An asparagine in a loop of the target, met by several side chains of the binder, is the landmark of this site. The target is a glycoside hydrolase family 97 C-terminal domain-containing protein from Parabacteroides, possibly just one domain of it, and the binder is a nanobody. All structures and binding outcomes here are computed, not measured.

Target: MGKYAVVARRSGSDWYVSMLNAGDKKQISLPIDFLKNRKGYTATLYYQASEEKKDVVDTKKIRLENRNEVIIDLVGNSGCVLHFSILNFQ

Starting nanobody: QVQLQESGGGLVQAGGSLRLSCAASGSTISSYLMGWYRQAPGKQRELLASINSRGSTDYADSVKDRFTISRDNAKNTVYLQINSLKPEDTAVYYCNSENVKPTGGEYDYWGQGTQVTVSS

Structure prediction before any mutation:
């Protein structure tokens, strides 16, 4: 009934945090202290575009400056993935 | 779901000061990263200041030393003190909670804005 999961996986320097909520809507607080040198990271959220079209994925950039945690408001029967990647651009 | 209401804007002479308020309802904001932005006509929205859950603050260089962000968790409110105002500071000022709402297309929470107009 209130089941949810938060699973963090590292791949090289990148982090992927999967958040799944099979229960009632829930606010998840994700501490990001695990990121060393946060200035070198870009964070991208992958999420379901609507409750009706759960196979349609959208994205949003999350600002990391001055941030200790990402607060995510998940509706029921929903999920998202937060991808932290090293910024490699000119 | 948090709802944000800005207030405290208005018409002020150059060199003057205002204190902007952002009252939050629907959720306690003590753990949120909160920010103040502004947008002048024809310009992009500009981040001015942020305050995190531990009280640490960060400022845009353009307003450093003139603007001060603060938080009163007992009142569920964030403030922006804006001093030594210039005509260039004329804009709509927005409060923002950078909570992520993945479903429904909404990404974070914004207030409706409060107009600040600085006359010369």
């Amino acid at each position: 009934m209130g089941k949810y999961a938060v699973v963090a996986r590292r791949s090289g320097s990148d982090w992927y945090v999967s958040m799944l909520n099979a229960g009632d809507k829930k606010q998840i607080s994700l501490p990001i202290d695990f990121l060393k040198n946060r200035k070198g990271y870009t964070a991208t959220l992958y999420y379901q575009a609507s409750e009706e079209k759960k196979d349609v994925v959208d994205t949003k950039k999350i600002r990391l400056e001055n941030r200790n945690e990402v607060i995510i408001d998940l509706v029921g029967n929903s999920g998202c993935v937060l991808h932290f990647s090293i910024l490699n651009f000119q | 779901q948090v709802q944000l209401q800005e207030s405290g804007g208005g018409l002020v002479q150059a060199g003057g000061s205002l204190r902007l308020s952002c009252a939050a309802s629907g959720s306690t904001i003590s753990s949120y990263l909160m920010g103040w932005y502004r947008q002048a006509p024809g310009k992009q929205r500009e981040l001015l200041a942020s305050i995190n859950s531990r009280g640490s603050t960060d400022y845009a260089d353009s307003v450093k030393d003139r603007f001060t962000i603060s938080r009163d968790n007992a009142k569920n409110t964030v403030y922006l003190q804006i001093n030594s105002l210039k005509p260039e500071d004329t804009a709509v000022y927005y409060c923002n909670s950078e909570n992520v709402k993945p479903t429904g297309g909404e990404y974070d929470y914004w207030g409706q804005g409060t107009q600040v107009t600085v006359s010369s």

Numbering is sequential along each chain, not by an antibody scheme. The nanobody's CDR2 gathers around that asparagine, target Asn66, while CDR3 pairs with the target strand at Ile71 and Asp73. Each variant alters the baseline, the best nanobody so far.

The first variant is Leu33→Trp + Tyr107→Trp. Leu33, in CDR1, rests against target Asn66 and Arg67; Tyr107, in CDR3, against target Tyr47 and Lys60. After these substitutions, the nanobody is predicted to hold the target far more loosely. No reliable pose emerges, and either bulky ring could be responsible.

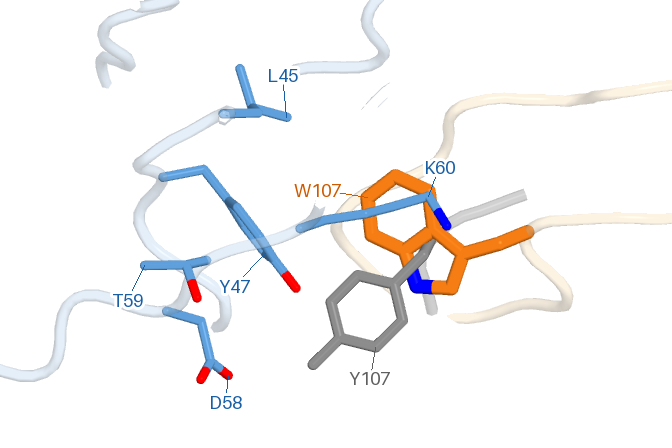
Tyr107→Trp near target Tyr47 and Lys60, with the old side chain gray, the new one orange and target residues blue. Dashes in these pictures mark polar contacts in a single prediction; the text goes by what most predictions agree on, which may be fewer bonds.

Asn96→Gln lengthens a CDR3 residue that has no consistent contact with the target. Following this change, predicted binding is weaker. The model finds no convincing pose, and interface contacts do not explain why.

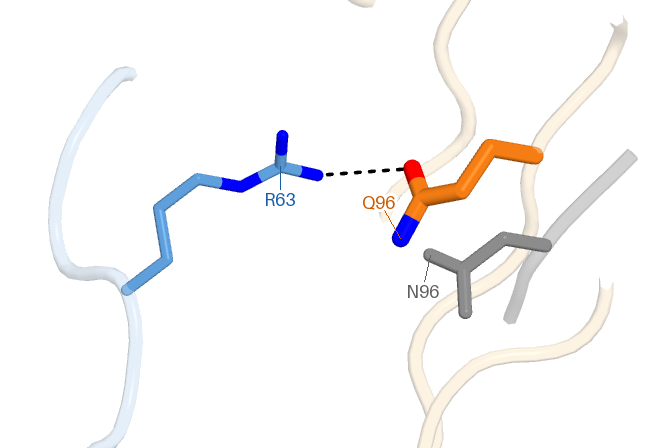
Asn96→Gln near target Arg63.

Arg54→Asp reverses the charge of a CDR2 side chain lying against target Asn68. The expectation is that this greatly weakens binding. The complex cannot be modelled with confidence; perhaps the short acid cannot replace arginine's reach.

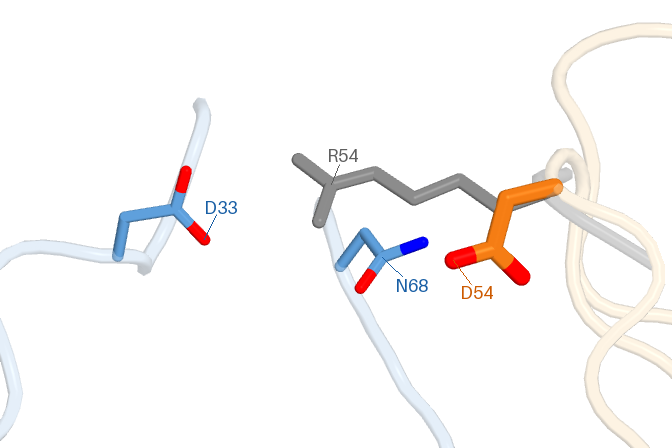
Arg54→Asp, overlaid on the baseline pose, near target Asp33 and Asn68.

In Asn52→His + Thr103→Phe, the CDR2 asparagine hydrogen-bonds to both the backbone and side chain of target Asn66, and the CDR3 threonine touches target Val75. This variant is predicted to bind much more loosely. It has no dependable pose, possibly because histidine disrupts those bonds, though phenylalanine may also contribute.

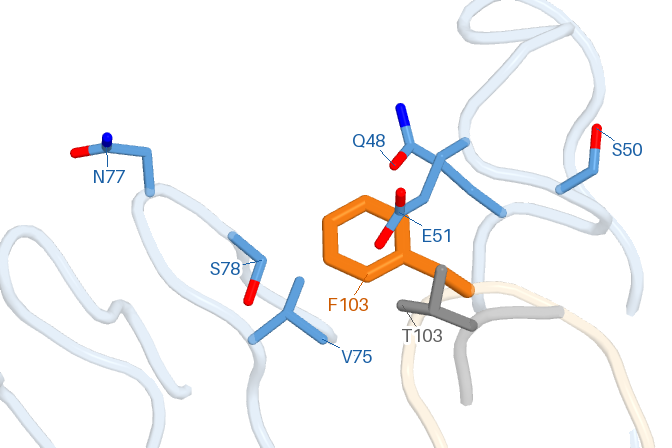
Thr103→Phe near target Glu51 and Val75.

Ser53→Asn + Asp108→Tyr replaces a CDR2 hydrogen bond donor to target Glu69 and a CDR3 salt bridge partner of target Lys60. The prediction classes this variant as strongly affinity-enhancing, and it becomes the baseline. Asn53 and its neighbor Arg54 now both hydrogen-bond to target Asn68, and Tyr108 bonds to the backbone of target Arg63. A firmer grip on both ends of the target loop may outweigh the lost salt bridge, but the credit cannot be divided.

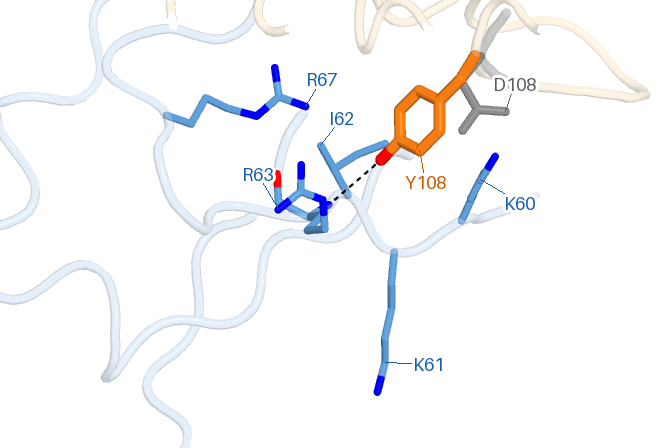
Asp108→Tyr near target Lys60 and Arg63.

Val100→Phe enlarges the CDR3 residue that nestles against target Ile62 and Ile72 and pairs its backbone with Ile71 and Asp73. The modelled hold is far looser than the baseline's. Phe100 keeps these contacts, and Thr103 picks up target Glu51 and Val75, but Arg54 and Tyr108 lose their hydrogen bonds to the target. The ring may be accommodated only by straining the fit elsewhere.

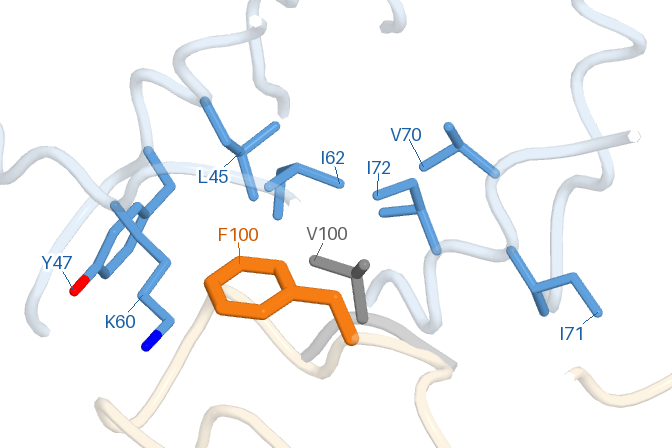
Val100→Phe among target Ile62, Ile71 and Ile72.

Leu33→Phe puts a ring where leucine meets target Asn66 and Arg67. Computed binding is much weaker, with no trustworthy pose. Together with the earlier tryptophan, this suggests there is too little room for an aromatic side chain.

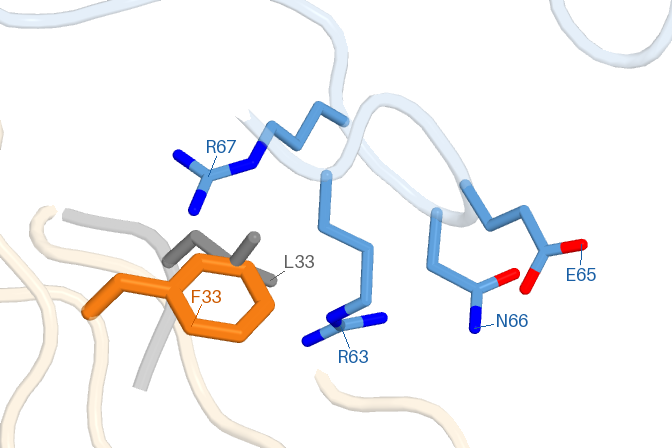
Leu33→Phe beside target Asn66 and Arg67.

Ser50→Pro + Ile51→Glu alters adjacent CDR2 residues: the serine hydrogen-bonds to target Asn66 through backbone and side chain, while the isoleucine only grazes it. The pair is expected to weaken binding severely, and no clear pose is found. Proline has neither a hydroxyl nor a backbone NH, and glutamate may unsettle the fold; their effects are not separated.

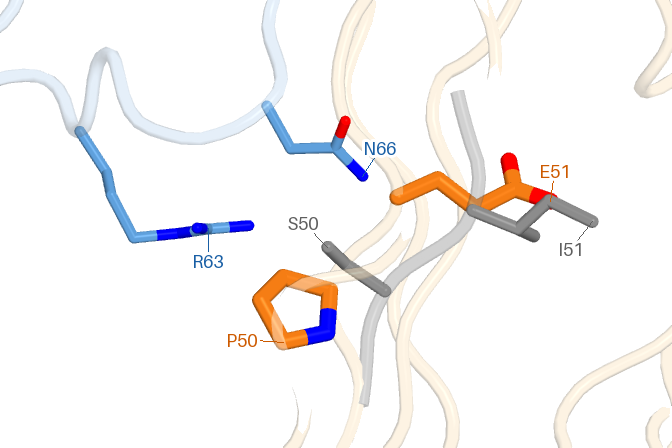
Ser50→Pro + Ile51→Glu, overlaid on the baseline pose, near target Arg63 and Asn66.

Tyr109→Lys removes a CDR3 ring that lies on target Asp73 and hydrogen-bonds to it. The nanobody is predicted to bind far more loosely and lacks a credible pose. Although lysine complements the acid's charge, a flexible chain apparently cannot stand in for the ring and its hydroxyl.

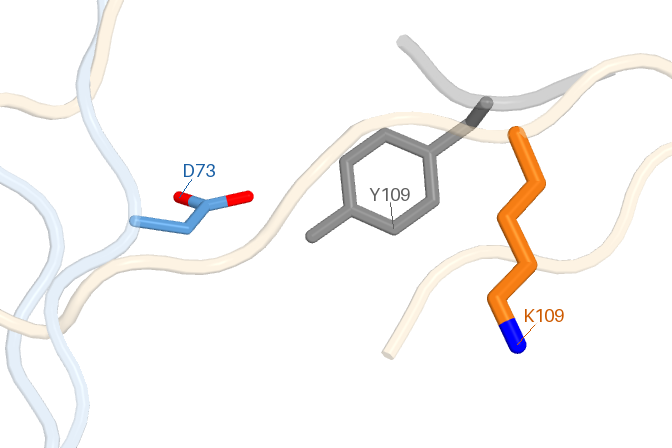
Tyr109→Lys, overlaid on the baseline pose, beside target Asp73.

Ser31→Asp + Tyr108→Asp changes a CDR1 serine that brushes target Glu69 and Ile71, along with the tyrosine bonded to the backbone of target Arg63. The prediction marks this variant as sharply affinity-lowering, with its pose uncertain. Losing the tyrosine's bond and placing an acid near target Glu69 are both plausible causes.

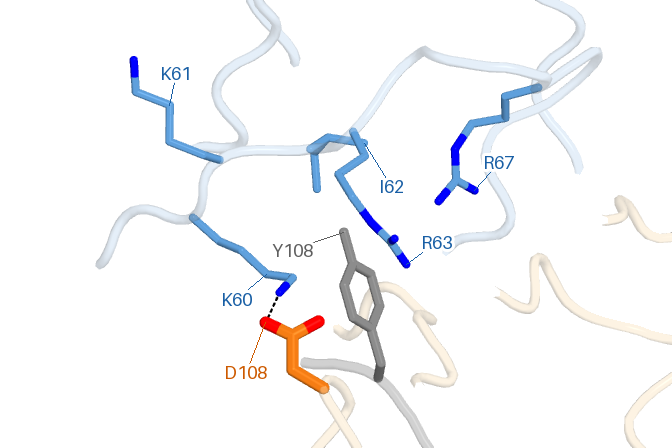
Tyr108→Asp near target Lys60 and Arg63.

Tyr107→Val shrinks a side chain that lies against target Tyr47 and Lys60 and hydrogen-bonds to the former. After this substitution, the modelled hold is tighter, and the variant becomes the baseline. Val107 touches only Lys60, while the nanobody's Val100 gains contact with target Leu45. The smaller residue may let CDR3 settle closer to the hydrophobic surface.

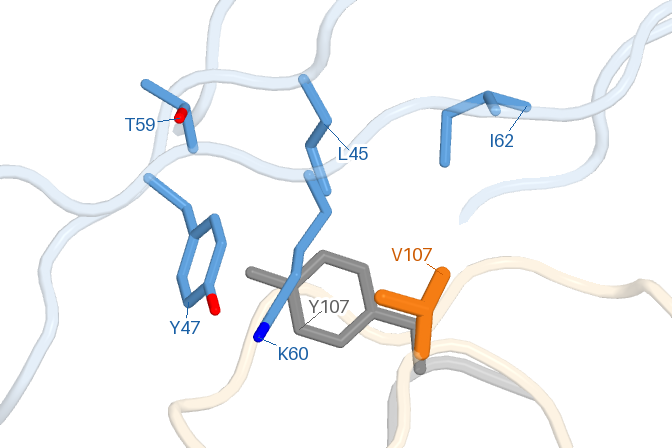
Tyr107→Val near target Leu45, Tyr47 and Lys60.

In Tyr32→Phe + Asn99→Leu, the CDR1 tyrosine hydrogen-bonds to target Gln27, and both original residues touch target Ile71. Predicted binding is much weaker. Phe32 keeps its packing but cannot make the bond; Leu99 spreads onto target Gln27 and Asp73, and Tyr109 no longer packs against that aspartate. Added hydrophobic surface seems a poor trade for polar groups here, though neither substitution is tested alone.

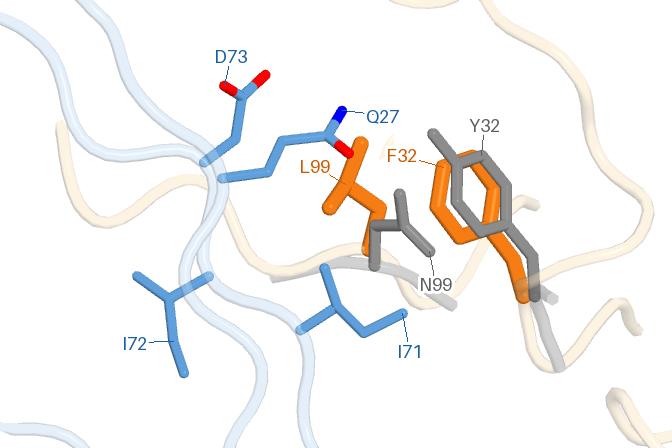
Tyr32→Phe + Asn99→Leu near target Gln27, Ile71 and Asp73.

Arg54→Asp now enters a baseline in which the arginine both touches and hydrogen-bonds to target Asn68. It is expected to weaken binding greatly. The nanobody shifts, Asp54 forms a salt bridge with target Lys60, and Tyr32 and Leu33 lose contacts. Both aspartate variants suggest that arginine helps hold CDR2 at Asn68.

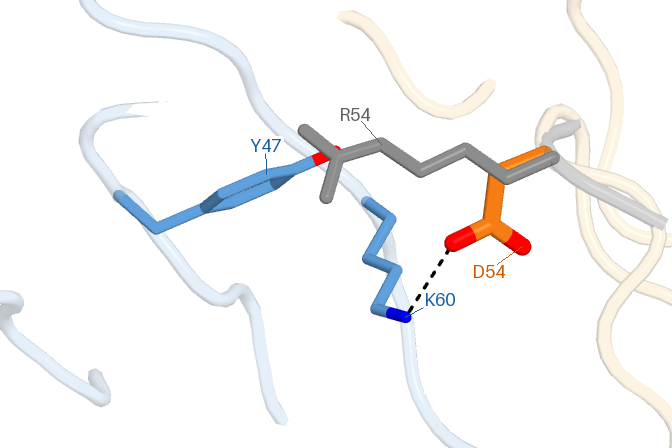
Arg54→Asp in superimposed models, with target Tyr47 and Lys60.

Asn52→Ser shortens the residue bonded to the backbone and side chain of target Asn66. The computed grip is far looser. In a shifted pose, Ser52 bonds to target Glu69, Tyr32 leaves target Gln27 and Ile71, and Leu33 leaves Asn66. Like histidine, serine probably cannot reproduce the amide's bonding geometry.

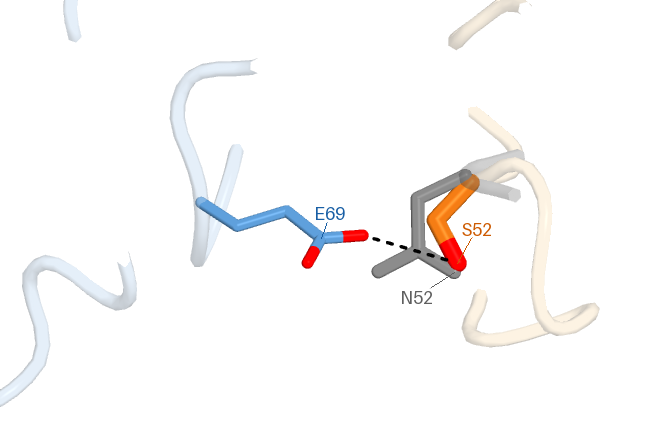
Asn52→Ser in superimposed models, with target Glu69.

Ile51→Leu + Ser56→Asp changes the CDR2 isoleucine that skims target Asn66 and a serine whose backbone bonds to it. The prediction classes this pair as strongly affinity-lowering. Neither new residue keeps a steady target contact, and the nanobody moves, again shedding contacts at Tyr32 and Leu33. Either substitution might reshape CDR2.

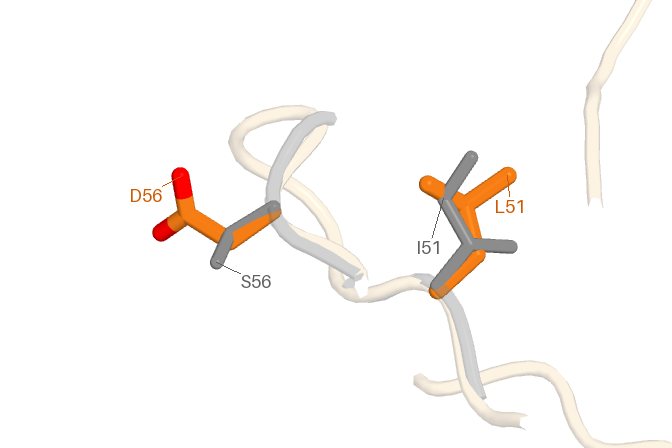
Ile51→Leu + Ser56→Asp in superimposed models, with no target residue close enough to show.

Leu33→Tyr + Asn53→Ser replaces the leucine against target Asn66 and Arg67 and the asparagine bonded to target Asn68. The nanobody is predicted to hold on far more loosely, and no firm pose results. This fits the other aromatic substitutions at position 33, although the serine may share responsibility.

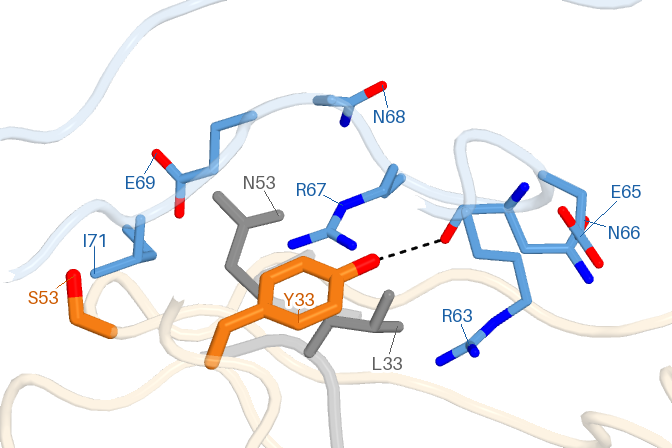
Leu33→Tyr + Asn53→Ser near target Asn66, Arg67 and Asn68.

The best design overall carries Ser53→Asn + Tyr107→Val + Asp108→Tyr. It is predicted to bind far better than the starting nanobody, with moderate confidence in the modelled interface.

Final nanobody: QVQLQESGGGLVQAGGSLRLSCAASGSTISSYLMGWYRQAPGKQRELLASINNRGSTDYADSVKDRFTISRDNAKNTVYLQINSLKPEDTAVYYCNSENVKPTGGEVYYWGQGTQVTVSS

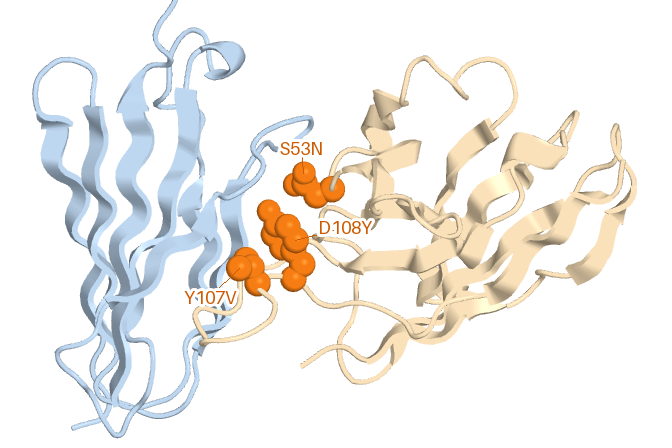
The final complex, with the target pale blue, the nanobody pale orange and the substituted side chains as orange spheres.

The predictions favor a binder that grips the target's loop with polar groups and its neighboring strands with compact hydrophobic ones. For the loop, keep the nanobody's Ser50, Asn52 and Ser56 around target Asn66, with Leu33 alongside and Arg54 at target Asn68. Asn53 and Tyr108 are favored as a pair, bonding to target Asn68 and the Arg63 backbone. The nanobody's Glu98 forms salt bridges with target Arg63 and Arg67, but was never varied.

Along the strands, the models favor Val100 against target Leu45, Ile62 and Ile72, with the untested Pro102 nearby and a small valine at binder position 107. Tyr109 suits target Asp73, and the Tyr32 and Asn99 pair suits target Gln27 and Ile71. The predictions argue against aromatic rings at binder positions 33 and 100, shortening Asn52, lengthening Asn96, and swapping Arg54 or Tyr109 for a charge that merely looks useful.